# Designing a minibinder for a cupin domain

The starting design is a 68-residue minibinder that lays two helices across a largely hydrophobic strand surface. Its target is a cupin domain-containing protein from unclassified Candidatus Rokubacteria.

Target: MRIRVKDHAKLQPDKMAKIALATTARAQLDLYCVAPGQDQKPHTHEDQDKFYVVLEGRGRFRLGAVEHILDVGDALVAPAGVEHGLVNDGAAPLLVLVVVTPPPPHA

Starting design: HMSESQFSDEDLRAMIAMIEEAIRILRRLLRRGAEGLSPEQRRMIEALISILEEFRAWFEEERRRLQQ

Co-folded model of the target and the binder:
Amino acid sequence: MRIRVKDHAKLQPDKMAKIALATTARAQLDLYCVAPGQDQKPHTHEDQDKFYVVLEGRGRFRLGAVEHILDVGDALVAPAGVEHGLVNDGAAPLLVLVVVTPPPPHA
Amino acid sequence: HMSESQFSDEDLRAMIAMIEEAIRILRRLLRRGAEGLSPEQRRMIEALISILEEFRAWFEEERRRLQQ
Repeated sequence: MRIRVKDHAKLQPDKMAKIALATTARAQLDLYCVAPGQDQKPHTHEDQDKFYVVLEGRGRFRLGAVEHILDVGDALVAPAGVEHGLVNDGAAPLLVLVVVTPPPPHA
Repeated sequence: HMSESQFSDEDLRAMIAMIEEAIRILRRLLRRGAEGLSPEQRRMIEALISILEEFRAWFEEERRRLQQ
């Protein structure tokens, strides 16, 4: 069965959309919807790992001082304590499934 | 307190499909990773698949509730 991920994505004009899909005791699941030119500014999670799985498009992902170009079918881990961010410097939407584990504090 | 904003059945199916695609990607990486993944990377990917399977189950249950 094939479903076009972009048909269910929500792009925002001013900044990338971060859609909270679900949270369990083990993790939080988000969908990042990143229009061309949008980014998530570099930041660090002291107590959580973040996993990226690219479902559509291409992006430039920063881990510390290193950048990775990820396409559909690529995955990346941003471990706790490592600065990370991303930018869609391409011409098409970037859709990334994101898992943060353990889940962020309850607020 | 319960949220009034819920995903439709169509949205839930799409989310399940996204999770399944992510699992397929990760399993492919594990198959290839016998030659290119560290043991730590393998463990992280396996844990991620386990977490995604839990999310898939959550969305499947939500679909069942929505259809009642």

The binder's first helix rests M18, A22 and I25 on a patch that includes the target's V53 and L55. Its second helix sets M44 and L48 against the target's F51, and F55 against target residues 22–29. All structures and binding effects here are computed, not measured.

Substitutions are always in the binder, and each variant is compared with the parent sequence, the best design so far.

## 1. A22L/L48F/F55I

Problem: Binder A22 touches target V53, L48 touches target F51 and V99, and F55 covers target A22–T24 and A27–L29. How does A22L/L48F/F55I look for binding?

Solution: Very poor; predicted binding deteriorates sharply. No reliable bound arrangement emerges, so blame cannot be assigned among the three.

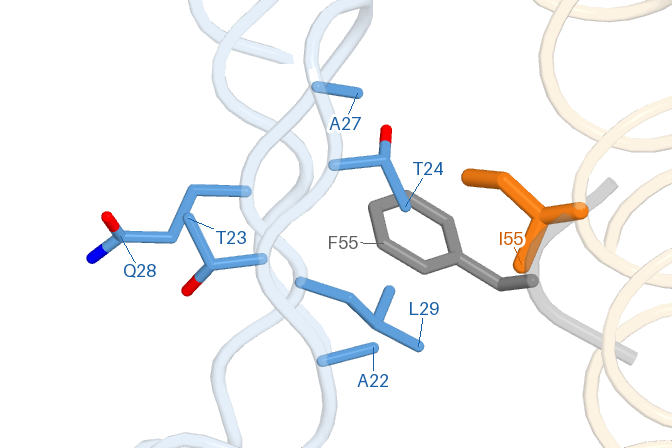
F55I beside target A22–T24 and A27–L29, with the old side chain gray, the new one orange and target residues blue. Each close-up shows one of several predicted models, with close polar atoms joined by dashes; the text goes by what most predictions agree on, which may be fewer bonds.

## 2. I25R/F59Y

Problem: Binder I25 meets target V53 and G73, while F59 meets target L21, A22 and L29. Does I25R/F59Y cost us anything?

Solution: Yes, much predicted binding is lost. R25 keeps only target G73. Y59 hydrogen-bonds to the target's L21 backbone but leaves its L29. Both add polarity at hydrophobic contacts, and either could be responsible.

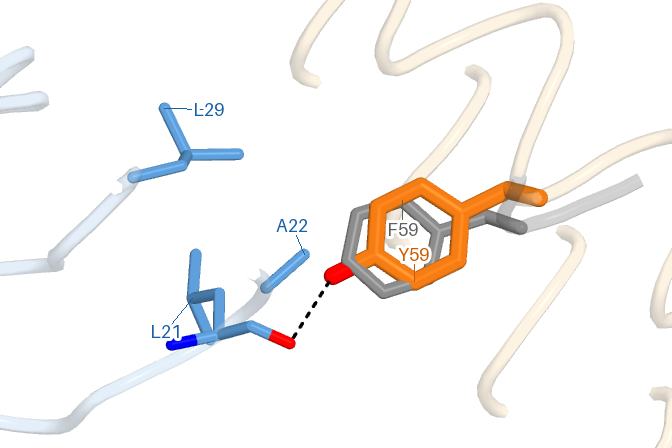
F59Y with target L21, A22 and L29.

## 3. A14E

Problem: Binder A14 sits against target H8. Is A14E a gain, a loss or a wash?

Solution: A predicted gain, and A14E joins the parent sequence. E14 lies against target R4 instead. An acid may suit that positive neighbor, although no salt bridge appears.

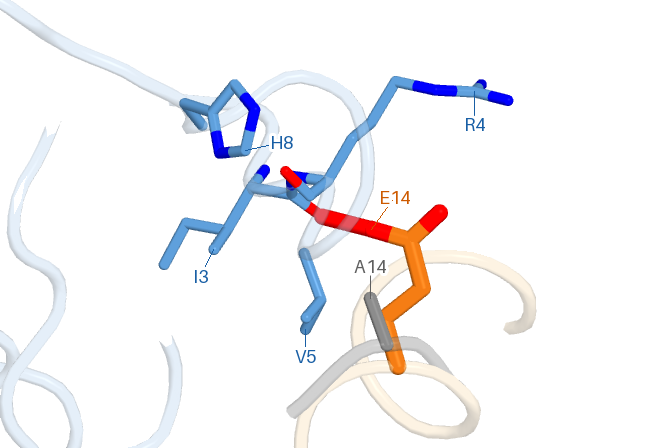
A14E with target I3, R4, V5 and H8.

## 4. E14I/M15E

Problem: Binder E14 contacts target R4, and M15 contacts target L21. Does E14I/M15E reduce affinity?

Solution: No, predicted affinity seems steady, and the parent stays. Both new residues touch target H8. Either this edge is tolerant or the substitutions offset each other, so an acid at 14 does not appear essential.

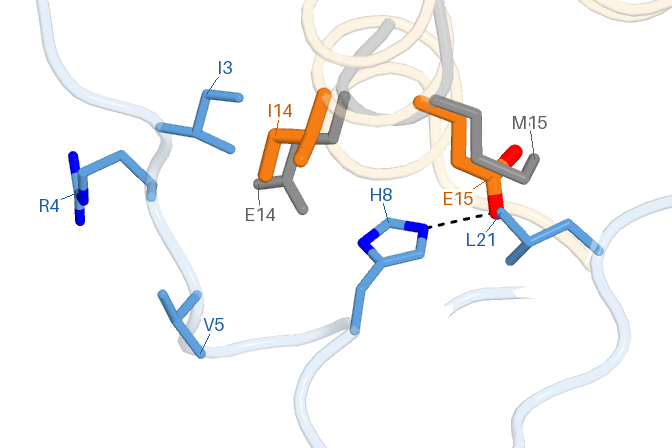
E14I/M15E with target R4, H8 and L21.

## 5. E10Y/E14K/I19W

Problem: Binder E10 has no stable contact, E14 touches target R4, and I19 touches target L29. What are the prospects for E10Y/E14K/I19W?

Solution: Poor; modelled binding falls steeply, and the binder cannot be placed reliably. Lysine might repel the target's R4, or tryptophan might crowd its L29, but neither idea is tested alone.

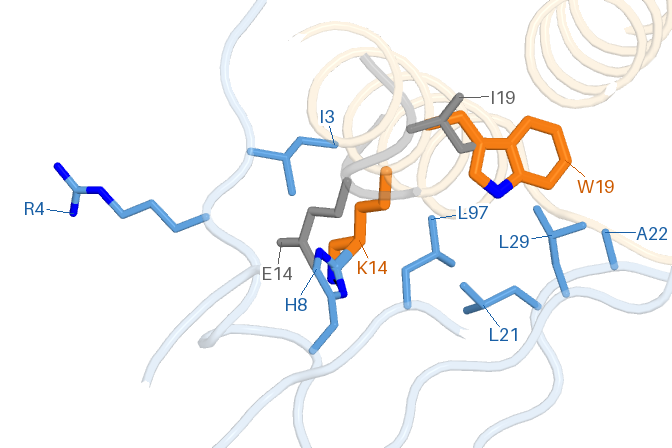
E14K/I19W with target R4, H8 and L29.

## 6. M18I/F55Y

Problem: Binder M18 reaches target V5, L31 and L55, and F55 spans target A22–T24 and A27–L29. Does M18I/F55Y carry a cost?

Solution: Yes, a large one in predicted binding. I18 trades all three partners for target L97. Y55 hydrogen-bonds to the target's T24 and A27 backbone but loses its T23 and Q28. The new bonds apparently cannot repay the lost packing.

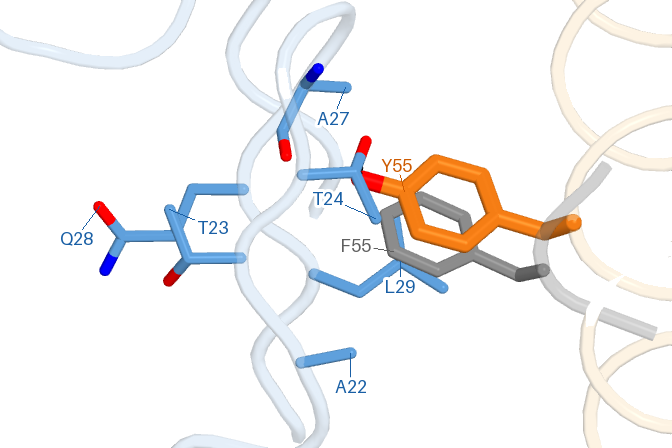
F55Y with target A22–T24 and A27–L29.

## 7. A22F

Problem: Binder A22 faces target V53. A quick check on A22F: gain, loss or wash?

Solution: A large predicted loss. F22 adds target L97, but binder M18 loses target L31 and binder I25 loses target V53. The ring probably props the helix away from the surface, which would also fit the earlier variant containing A22L.

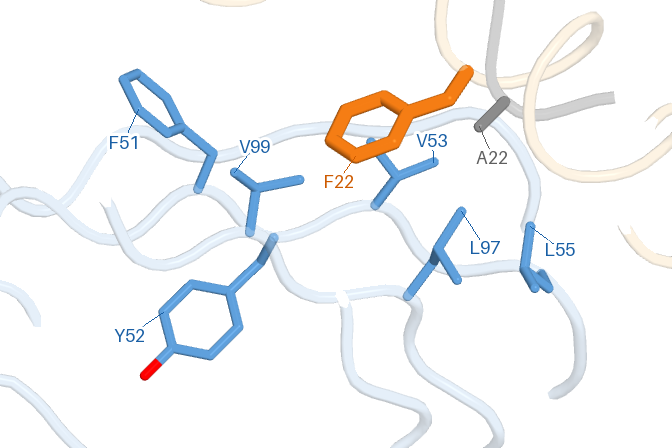
A22F with target F51, V53 and L97.

## 8. S8Q/I25M/L29Y

Problem: Binder S8 has no regular partner, I25 touches target V53 and G73, and L29 grazes target G73 and A75. Does S8Q/I25M/L29Y reduce affinity?

Solution: Yes, computed affinity decreases. Q8 and Y29 make no lasting contact, and M25, like R25 before it, misses target V53. A branched side chain may fit better there, though the effect is not isolated.

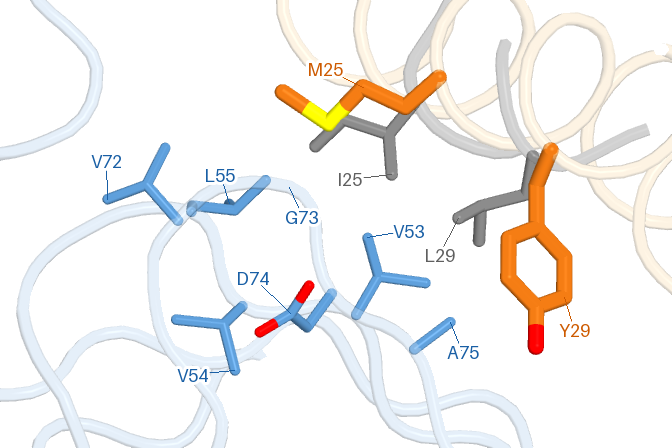
I25M/L29Y with target V53, G73 and A75.

## 9. F59V

Problem: In the parent, binder F59 rests on target A22 and L29. How does F59V look?

Solution: Unremarkable, with predicted binding about unchanged, so the parent stays. V59 loses both contacts, suggesting that the ring contributes little. In hindsight, this casts more suspicion on I25R in variant 2.

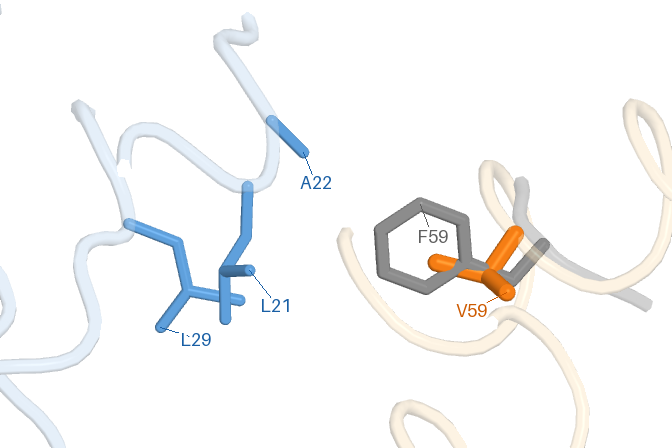
F59V with target L21, A22 and L29.

## 10. M2P/W58L

Problem: Binder W58 initially touched target T23 and T24, but neither it nor M2 has a steady contact in the parent. Does M2P/W58L cost us anything?

Solution: No, it gains predicted binding, and both substitutions are kept. P2 stays off the target, while L58 just brushes target A22 and T24. Such light contacts do not explain the gain.

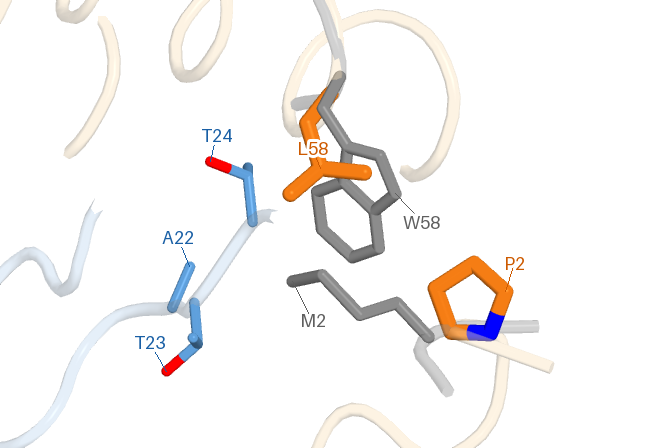
W58L, from M2P/W58L, with target A22, T23 and T24.

## 11. E10S/M18I/E54W

Problem: Binder E10 lacks a stable partner, M18 touches target V5, L31 and L55, and E54 touches target T24. Is E10S/M18I/E54W a gain, a loss or a wash?

Solution: A heavy predicted loss. S10 remains unengaged, W54 meets target T24 and R26, and I18 touches target L55 and L97 but not V5 or L31. Both M18I variants fare badly, hinting that methionine's flexible reach matters, though both carry other substitutions.

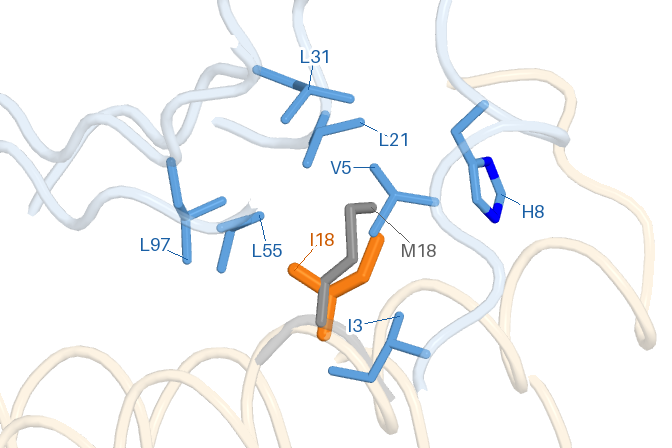
M18I with target V5, L31, L55 and L97.

## 12. F55W

Problem: Binder F55 lies across target A22–T24 and A27–L29. Does F55W reduce affinity?

Solution: Yes, predicted affinity drops substantially. W55 gains target V99 but loses target T23, while binder E54 and F59 also shed contacts. The larger ring probably unsettles the helix in a site that fits phenylalanine closely.

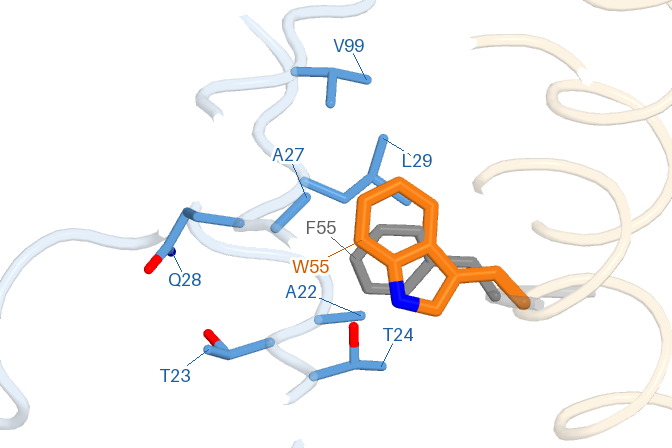
F55W with target A22–T24, A27–L29 and V99.

## 13. D11Y/L48F

Problem: Binder D11 has no consistent contact, and L48 sits on target F51 and V99. How does D11Y/L48F look for binding?

Solution: Very poor; computed binding deteriorates greatly. Y11 reaches target H8, and F48 adds target D49, V77 and T101. Yet binder M18 loses target L31 and binder I25 loses target V53, just as with A22F. Bulk at 48 may tilt the binder, although Y11 could contribute.

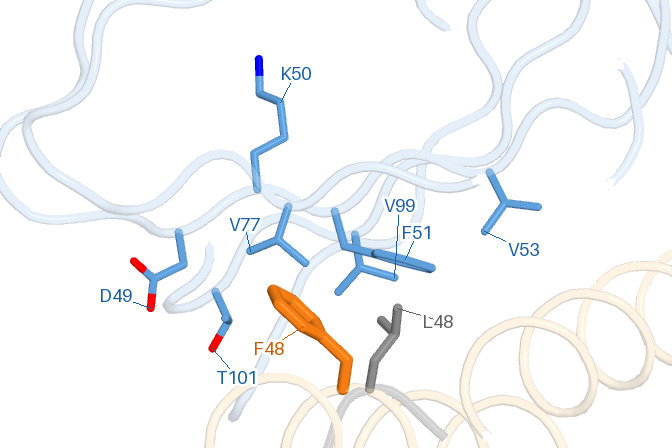
L48F with target D49, F51, V77, V99 and T101.

## 14. I19V/E21Q/A47E

Problem: Binder I19 touches target L29, E21 touches target L55, and A47 skims target R26. Does I19V/E21Q/A47E come at a cost?

Solution: No, predicted binding improves, and all three enter the parent sequence. Q21 keeps its packing and hydrogen-bonds to the target's L55 backbone, plausibly because an amide can donate a hydrogen where a carboxylate cannot. V19 only grazes target L29 and L97, and E47 still skims target R26. The credit cannot be divided.

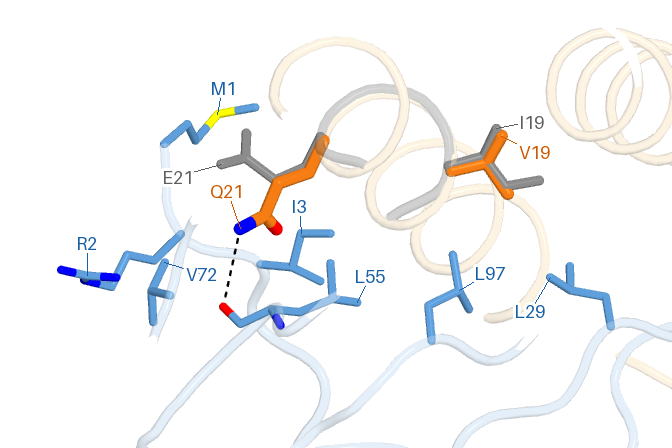
E21Q/I19V with target L29, L55 and L97.

## 15. L29M/L48A

Problem: Binder L29 lightly touches target G73 and A75, while L48 contacts target F51 and V99. Gain, loss or wash for L29M/L48A?

Solution: A predicted wash, leaving the parent in place. A48 keeps only target F51, M29 settles on target A75, and binder M44 adds target D49 and P79. These additions may compensate, and position 48 seems to accept shrinking more readily than enlargement.

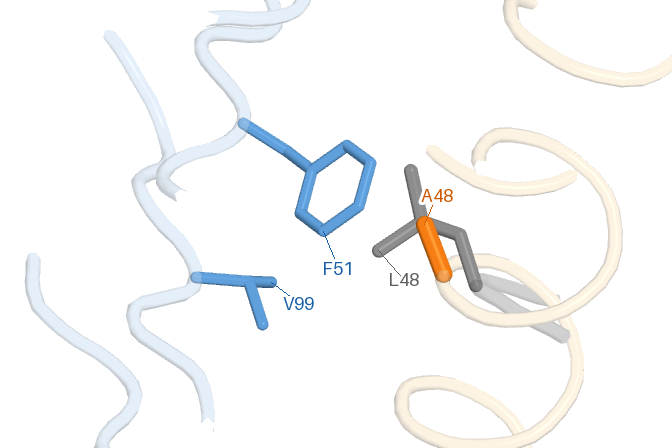
L48A with target F51 and V99.

## 16. F7V/I25V

Problem: Binder F7, in a loop, touches target L21, and I25 touches target V53 and G73. Does F7V/I25V reduce affinity?

Solution: Yes, modelled affinity decreases. V7 loses its contact, whereas V25 retains both partners. The missing ring is a plausible cause, but valine may also fill position 25 less well.

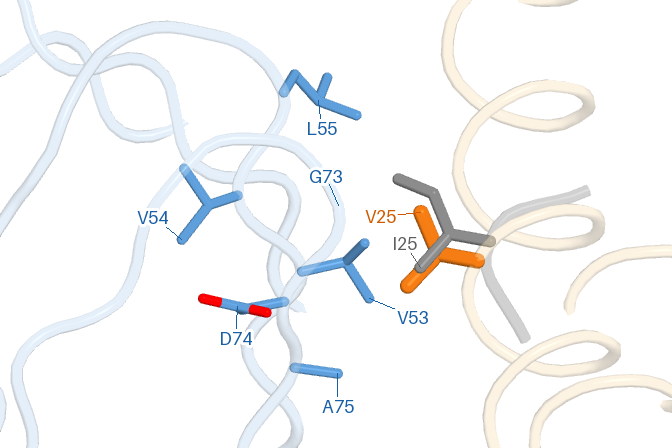
I25V with target V53 and G73.

## 17. L29M/R42Q/E61Q

Problem: Binder L29 grazes target G73 and A75, while R42 and E61 have no steady partners. How does L29M/R42Q/E61Q look?

Solution: Unremarkable; predicted binding holds, and the parent is retained. M29 again meets target A75, and both glutamines stay clear. Binder E10 forms a salt bridge with target R4, perhaps offset by the like charge of binder R13 nearby.

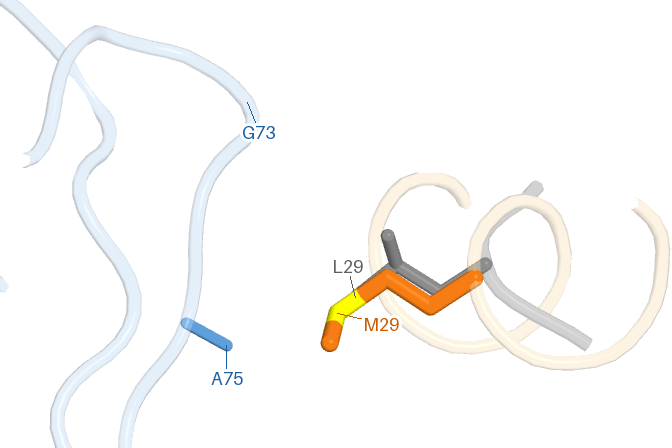
L29M with target G73 and A75.

## What this target wants from a binder

The best design is variant 14, which carries M2P/A14E/I19V/E21Q/A47E/W58L. It is predicted to bind far better than the start, with a confidently modelled interface.

Final design: HPSESQFSDEDLREMIAMVEQAIRILRRLLRRGAEGLSPEQRRMIEELISILEEFRALFEEERRRLQQ

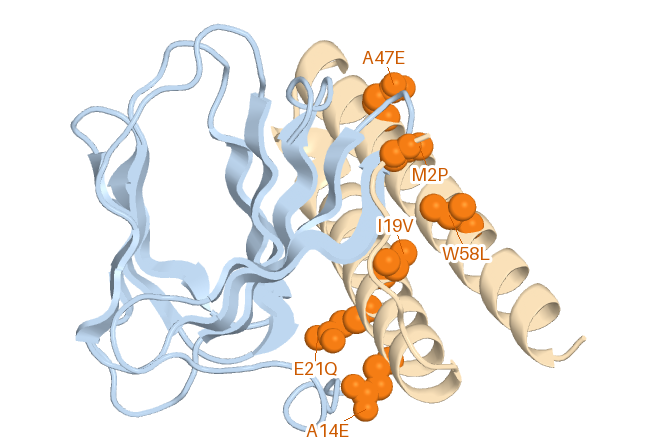
The final complex, with the target pale blue, the binder pale orange and the changed side chains as orange spheres.

The predictions favor a closely fitted hydrophobic core. The clearest preferences, each shown by a single substitution, are for a small alanine at binder position 22, facing target V53, and phenylalanine at 55, across target residues 22–29.

With less certainty, they favor flexible methionine at binder position 18 against target L31 and L55, isoleucine at 25 against target V53 and G73, and an aromatic at 7 against target L21. Position 48 suits leucine or something smaller over target F51. Binder M44, S50 and I51 also contact the target but were never varied.

At the edges, the predictions favor glutamate over alanine at binder position 14, and the best design includes a glutamine at 21 that bonds to the target's backbone. Position 59 can do without its ring.

The predictions argue against larger rings at binder positions 22 and 55, and probably against a ring at 48 or a charge at 25. On this surface, extra contacts from one bulky residue often come at the expense of its neighbors' fit.